Fitting a nanobody to the helices of a GatB/YqeY domain

A helical surface that mixes charged and greasy side chains poses an awkward chemical problem. A binder has to cover the hydrocarbon while leaving every polar group with a partner or access to water. The surface here belonged to a GatB/YqeY domain-containing protein from Actinomycetota, and the binder was a nanobody. All structures and effects on binding below were predicted by a model, and none was measured in a laboratory.

Target sequence: MPVREDLRHALTDAMRRRDTAVIPPLRSAIAAIDNAEAVTVEAGTEVESPIAGSRGGLGASEAARAELSEPQQIAIVKHEISELASHVERLTRLCRREEADAAKRALTVLGGIVGTASEA

Starting nanobody: QVQLQESGGGLVQAGGSLRLSCKASGIIFSDNLVTWYRQAPGKERELVALIDSDGVTVTVDSVKGRFTISRDNVQNTVYLEMNNLKPEDTAVYYCNAFNKETSKSYWGQGTQVTVSS

Co-folded model of the target and the binder:
């Protein structure tokens, strides 16, 4: 199951339950994947092949522009987890325990999603 | 080369305790997000606990109060202390490390934990 679909499913469930602690982190993770796809499309240099039969570079550019691979999506979500954990540390240092606990719950949701993802 | 080695698994009776270790070479755990997962037969792999580079720890509700994750930076080792074990804790336990600067993820081979009734 693609990680992005797992995130969207979890977001739908969180919205239905009105789970306000996990909705913003789930949206942020989805946005991070979407933003990386946009950057990949713009940063990707379209390779112009002089041979029509070997325009696989151009076709490969369009395929890469379509979406990130499953491992790339997992890496982005793990980066989001790391950033959220840094936020938890800051909240804890500021003695904002309720907010820190809410952010920790979001960590368990994101960590669970990437942990069920197929390895490879 | 990077290697993660889990150890400390085994057979234990319900109510018992085990301490799992994940020792790393080729990376430094204090620069990584380190996560324990487990997978029971016929089930999806699930999160158990994590510890990040800042030392923030999280455990899932099903093991809260029974399991503790910790890190020893001198030994470059992450531990999972498991107390009051239950048969439903039976699984293969996996250690994962993720480095956000390289976007590289590393897995150990797993260690079996079996809790008998």
């Amino acid at each position: 199951m693609p990680v992005r679909e797992d995130l969207r499913h979890a977001l739908t469930d969180a919205m239905r339950r009105r789970d306000t602690a996990v909705i913003p982190p789930l949206r942020s993770a989805i946005a991070a994947i979407d933003n990386a796809e946009a950057v990949t499309v713009e940063a990707g240099t379209e390779v112009e092949s002089p041979i029509a039969g070997s325009r696989g570079g151009l076709g490969a550019s369009e395929a890469a522009r379509a979406e990130l691979s499953e491992p790339q999506q997992i890496a982005i979500v793990k980066h989001e987890i790391s950033e959220l954990a840094s936020h938890v540390e800051r909240l804890t240092r500021l003695c904002r325990r309720e907010e820190a606990d809410a952010a920790k719950r979001a960590l368990t949701v994101l960590g669970g999603i990437v942990g069920t993802a197929s390895e490879a | 080369q990077v290697q993660l080695q889990e150890s400390g698994g085994g057979l234990v009776q319900a109510g018992g305790s085990l301490r799992l270790s994940c020792k790393a070479s080729g990376i430094i755990f204090s620069d990584n997000l380190v996560t324990w997962y487990r997978q029971a037969p016929g089930k999806e792999r699930e999160l158990v606990a994590l510890i990040d580079s800042d030392g923030v720890t999280v455990t899932v509700d099903s093991v809260k109060g029974r399991f503790t994750i910790s890190r020893d930076n001198v030994q470059n080792t992450v531990y999972l202390e498991m107390n009051n074990l239950k048969p439903e804790d039976t699984a293969v336990y996996y250690c994962n490390a993720f480095n956000k600067e390289t976007s590289k993820s590393y897995w150990g081979q797993g260690t079996q934990v079996t809790v008998s009734s």

Numbering runs sequentially along each chain and follows no antibody scheme. Every swap was made in the nanobody, and each design was compared with the baseline, meaning the leading design at that point.

The first design made the swap F98L in CDR3, and predicted binding was sharply reduced. The phenylalanine had rested against the target's A75, K78 and H79, whereas the leucine version could not be placed reliably on the target. A broad, flat ring may cover that patch better than a branched chain does.

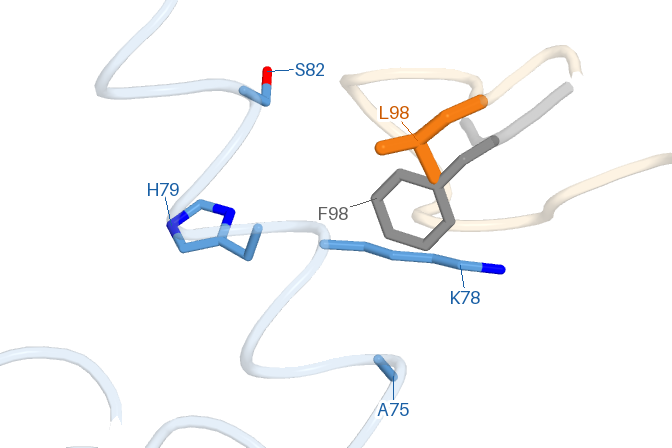
F98L beside the target's A75, K78 and H79, with the old side chain in gray, the new one in orange and target residues in blue. Throughout, dashed lines are the polar contacts of just the one model drawn; a bond that most other predictions lack is treated as absent in the text.

Next came D54N in CDR2 with S103K and S105R in CDR3, which greatly reduced predicted binding and left no trustworthy complex. D54 had hydrogen-bonded to the target's S86 while sitting near the like-charged E89. S103 had grazed the target's A75, and S105 had hydrogen-bonded to its K78. New positive charges near that lysine may have outweighed any relief near E89, but the swaps could not be judged separately.

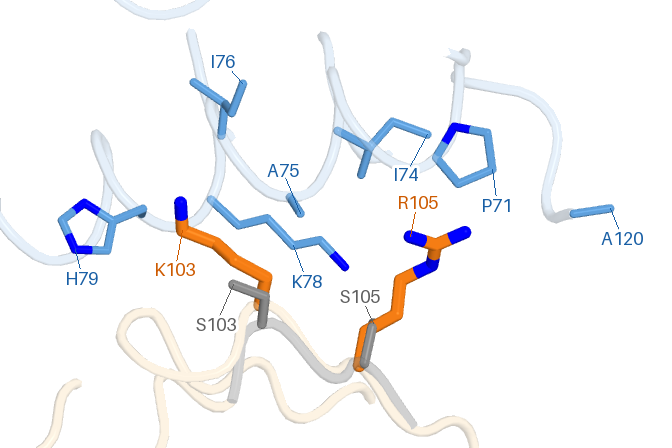
S105R and S103K, drawn on the baseline's pose near the target's A75, K78 and H79.

With L33K in CDR1, predicted binding was again much reduced. The leucine had touched the target's I81, and the model found no convincing arrangement with lysine. A charge was probably unwelcome between that hydrophobic residue and the target's positive K78.

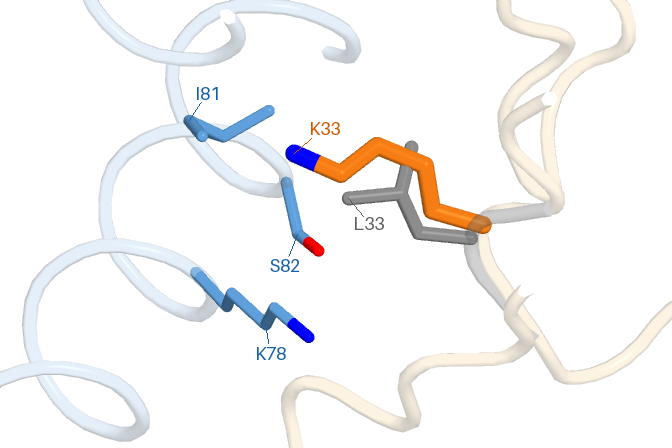
L33K, drawn on the baseline's pose near the target's K78, I81 and S82.

The CDR2 swap D52E improved predicted binding. Aspartate had simply leaned on the target's A85. Glutamate, longer by one carbon, kept that contact and hydrogen-bonded to the target's S82, as did the nanobody's K100. Extra reach seemed to be the benefit, and this design became the baseline.

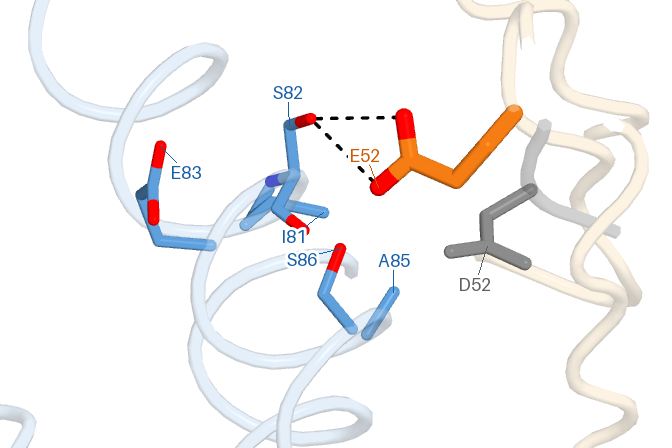
D52E with the target's S82, A85 and S86.

Combining V56I and V58I in CDR2 with S103N in CDR3 also improved predicted binding. I56 kept valine's contact with the target's E89 and added S86, while I58 occupied the same patch as before, formed by the target's A85, V88, K104 and L107. N103 settled against the target's A75 and hydrogen-bonded to H79, although the nanobody's E44 lost a bond to the target's T116. Slightly larger side chains may have made a closer fit, but no single swap could take the credit. All three entered the baseline.

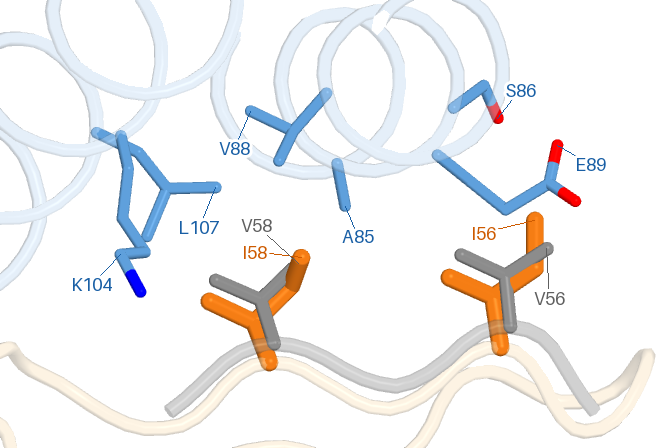
V58I and V56I among the target's A85, S86, V88, E89, K104 and L107.

A design carrying L33S, N103Q and S105K showed heavily reduced predicted binding, with no dependable placement. L33 had only brushed the target's K78 and I81, while N103 and S105 had hydrogen-bonded to its H79 and K78, respectively. Putting lysine next to K78 was one plausible cause among several.

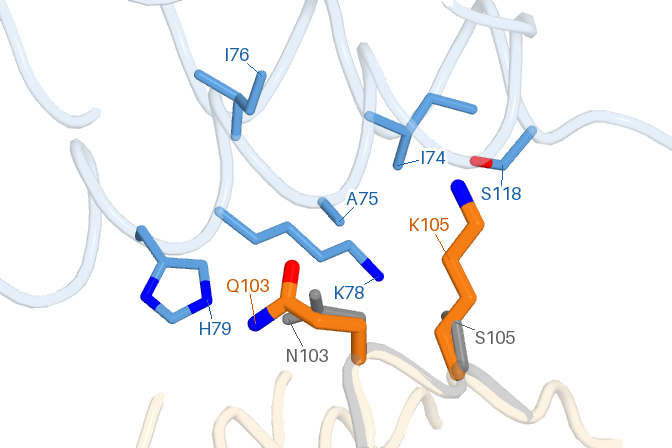
N103Q and S105K, drawn on the baseline's pose near the target's A75, K78 and H79.

I58Q on its own reduced predicted binding severely, and the position of the nanobody became uncertain. Isoleucine had nestled among the target's A85, V88, K104 and L107. That largely hydrocarbon setting probably offered a polar amide little in exchange for the water it would lose.

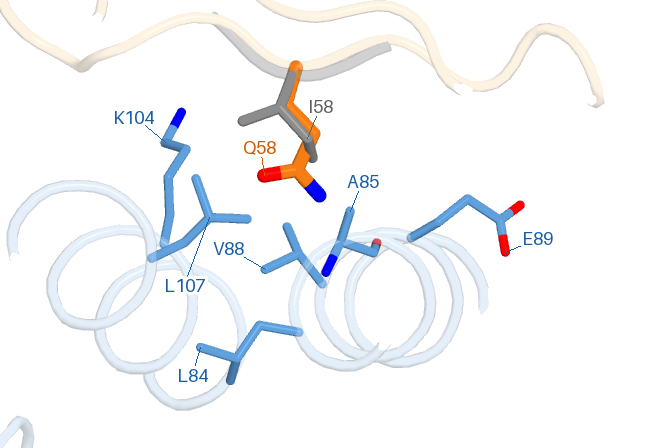
I58Q, drawn on the baseline's pose near the target's A85, V88, K104 and L107.

After the swap E52F, predicted binding was far below the baseline's, and no reliable complex emerged. Phenylalanine cannot reproduce glutamate's hydrogen bond to the target's S82, and its rigid ring may also have been hard to fit beside A85.

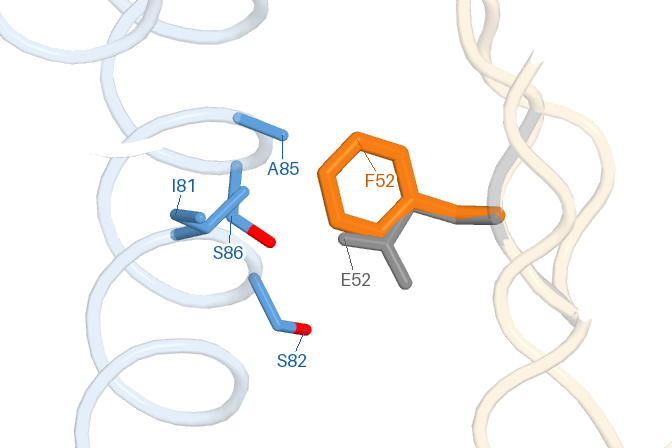
E52F, drawn on the baseline's pose near the target's S82 and A85.

I58Y greatly reduced predicted binding, though its contacts could still be read. Tyrosine hydrogen-bonded to the target's T108 and the backbone of K104, and stayed against K104 and L107, but it left A85 and V88. The nanobody's L50 also came away from L107, while its T59 and D61 lost a backbone hydrogen bond and a salt bridge to K104. The bulky ring apparently cost its neighbours more than its new bonds repaid.

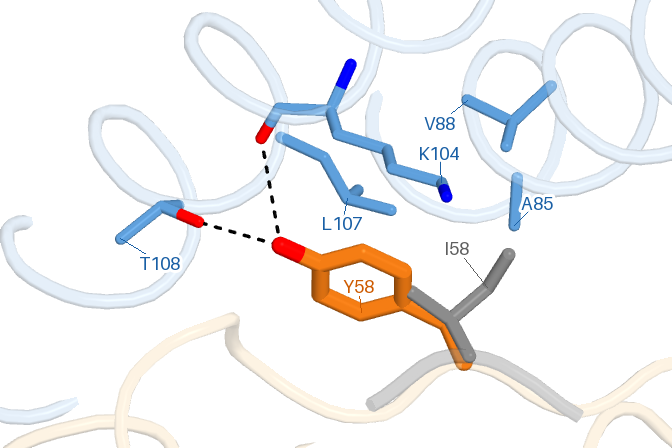
I58Y with the target's A85, V88, K104, L107 and T108.

Reversing a charge with E52R improved predicted binding. Arginine stayed against the target's A85 and hydrogen-bonded to both the side chain and the backbone of S82, although the nanobody's K100 lost its bonds to the target's H79 and S82. Since glutamate and arginine both helped and phenylalanine did not, a long, flexible chain with a polar tip seemed to matter more than the sign of the charge. R52 joined the baseline.

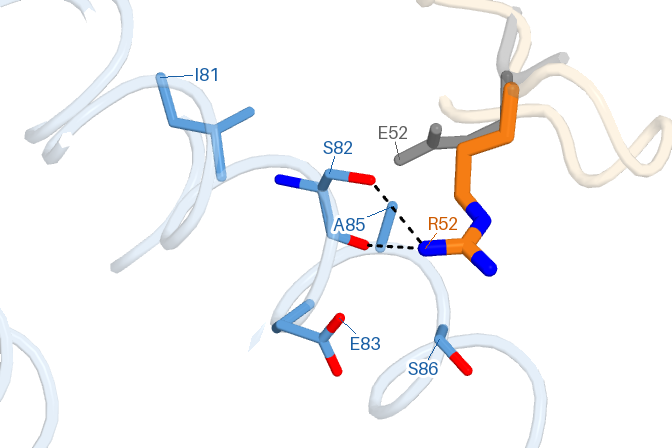
E52R with the target's S82, E83 and A85.

The swaps L33F, L50M and I58L together left predicted binding much reduced and the complex unresolved. L33 had lightly touched the target's K78 and S82, L50 in CDR2 had lain against its L107, and I58 had filled the adjoining patch. All three replacements were hydrophobic, so shape was the likely problem, though the position responsible was unclear.

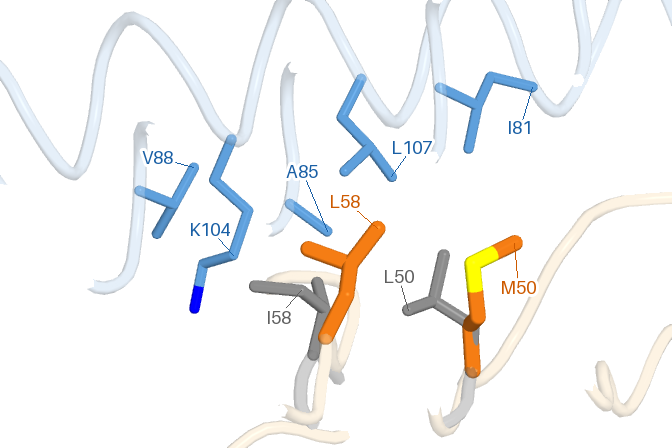
I58L and L50M, drawn on the baseline's pose near the target's A85, V88, K104 and L107.

With N103K, predicted binding was essentially unchanged. Lysine gave up the hydrogen bond to the target's H79 and only skimmed A75, while the nanobody's V60 and F98 lost contact with the target's T108 and H79, respectively. The asparagine's bond therefore appeared dispensable, but the baseline kept N103.

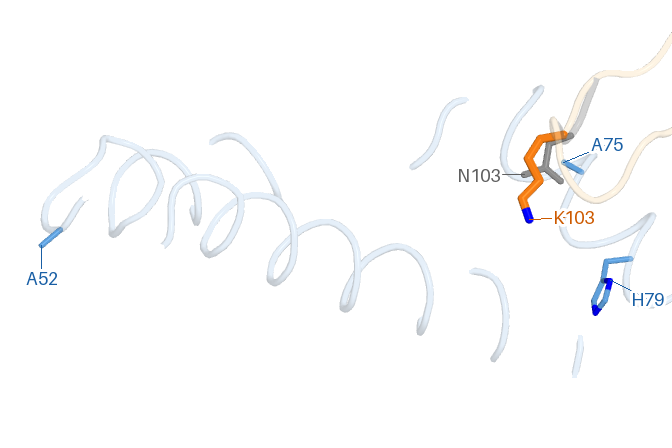
N103K near the target's A75 and H79.

Making I58S, N103Q and S105A at once reduced predicted binding steeply, with no credible fit to the target. Serine would leave much of the patch around the target's V88 and L107 uncovered, and alanine could not keep the hydrogen bond to K78. Either loss could have mattered, and the effect of glutamine near the target's H79 remained unknown.

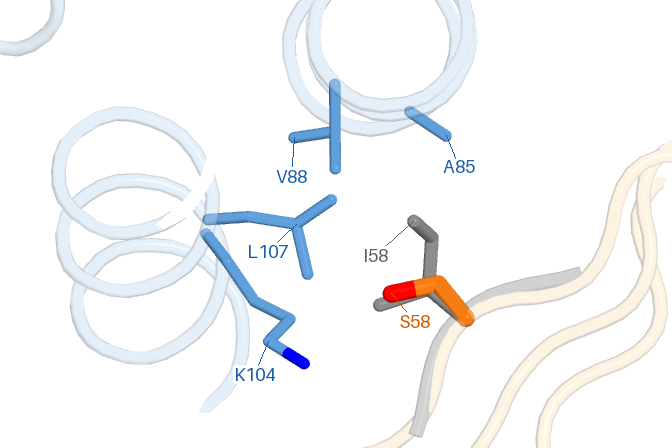
I58S, drawn on the baseline's pose near the target's A85, V88, K104 and L107.

For N103Y, predicted binding stayed about level. The ring lay across the target's A75, I76 and H79 without asparagine's hydrogen bond, and the nanobody's L33 and L50 gained contacts with the target's S82 and A85, respectively. More contact brought no clear advantage, suggesting a tolerant position, and the baseline stood.

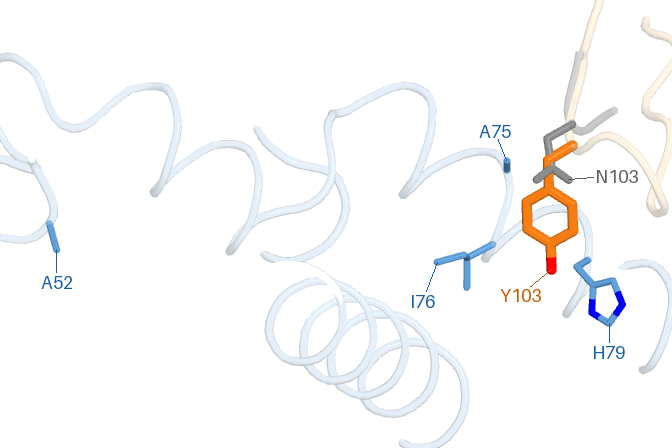
N103Y beside the target's A75, I76 and H79.

In CDR3, the combination of N96D, F98V and S105Q reduced predicted binding. D96 turned a hydrogen bond with the target's K78 into a salt bridge, and the nanobody's T35 and L33 also reached that lysine. However, V98 kept only the target's A75 and K78, Q105 switched from K78 to S118, and N103 lost its bond to H79. The nanobody's L47 also left the target's L107. Poorer coverage of H79 may have contributed, although the contacts did not explain why this design fared less badly than F98L alone.

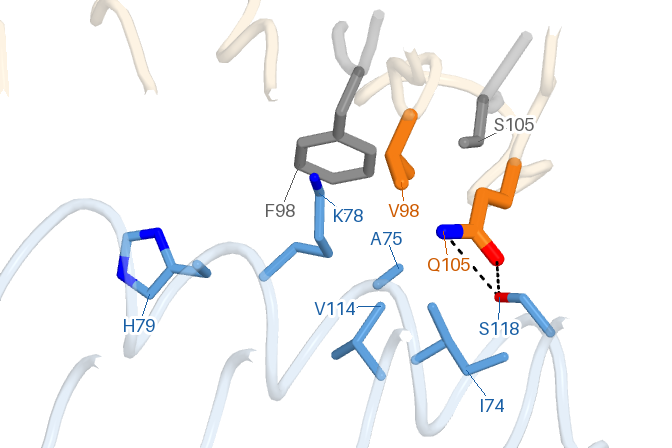
F98V and S105Q with the target's A75, K78, H79 and S118.

Predicted binding was also reduced by N96F. The ring pressed against the target's K78 and V114, but both asparagine's hydrogen bond to K78 and that of the nanobody's S105 disappeared, and V60 left the target's T108. New bonds from the nanobody's T35 to K78 and from Y37 to the backbone of the target's G111 evidently did not compensate. The lysine seemed better served by small polar neighbours.

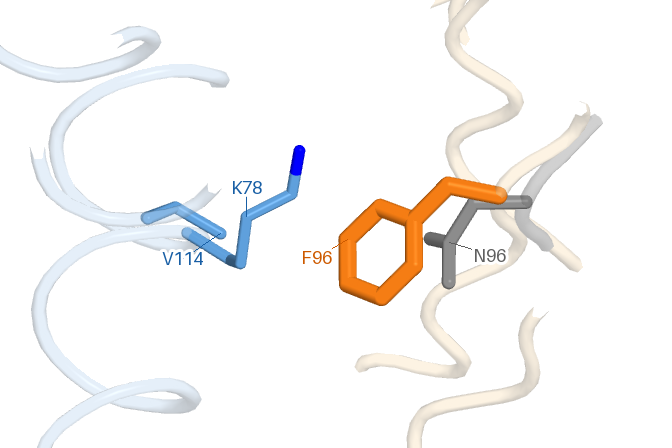
N96F with the target's K78 and V114.

The best design overall was the baseline established by E52R. It differed from the start by D52R, V56I, V58I and S103N, with a confidently modelled interface and greatly improved predicted binding.

Final nanobody: QVQLQESGGGLVQAGGSLRLSCKASGIIFSDNLVTWYRQAPGKERELVALIRSDGITITVDSVKGRFTISRDNVQNTVYLEMNNLKPEDTAVYYCNAFNKETNKSYWGQGTQVTVSS

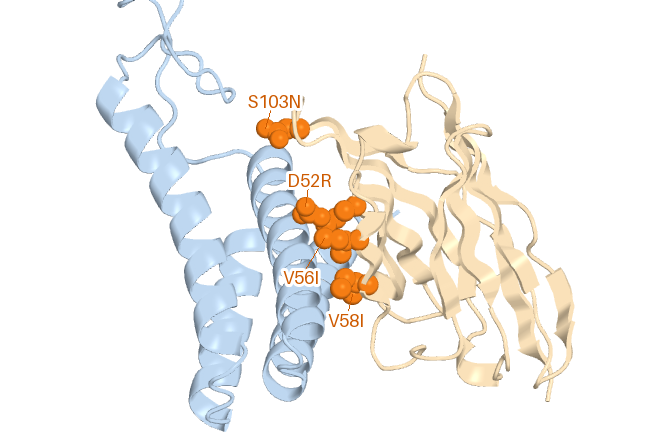
The final complex, with the target in pale blue, the nanobody in pale orange and side chains that differ from the start as orange spheres.

On this target, the predictions favor a long, flexible, polar side chain at nanobody position 52, with arginine the best tried for reaching the target's S82. At 58 they favor a compact, branched hydrophobe such as isoleucine against the target's A85, V88, K104 and L107, supported by the nanobody's L50, T59 and D61. Isoleucine also fitted at 56, though it was never tested alone. In CDR3 they favor phenylalanine at 98, covering the target's A75, K78 and H79, and small hydrogen-bonding residues at 96 and probably 105 to meet K78. Position 103 accepted asparagine, lysine or tyrosine about equally.

The predictions argue against aromatic rings at nanobody positions 52, 58 and 96, a polar side chain at 58, and lysine in place of L33. Every design that altered S105 also did worse, though always alongside other swaps. Above all, they favor adding hydrogen bonds only where the surrounding fit can be preserved.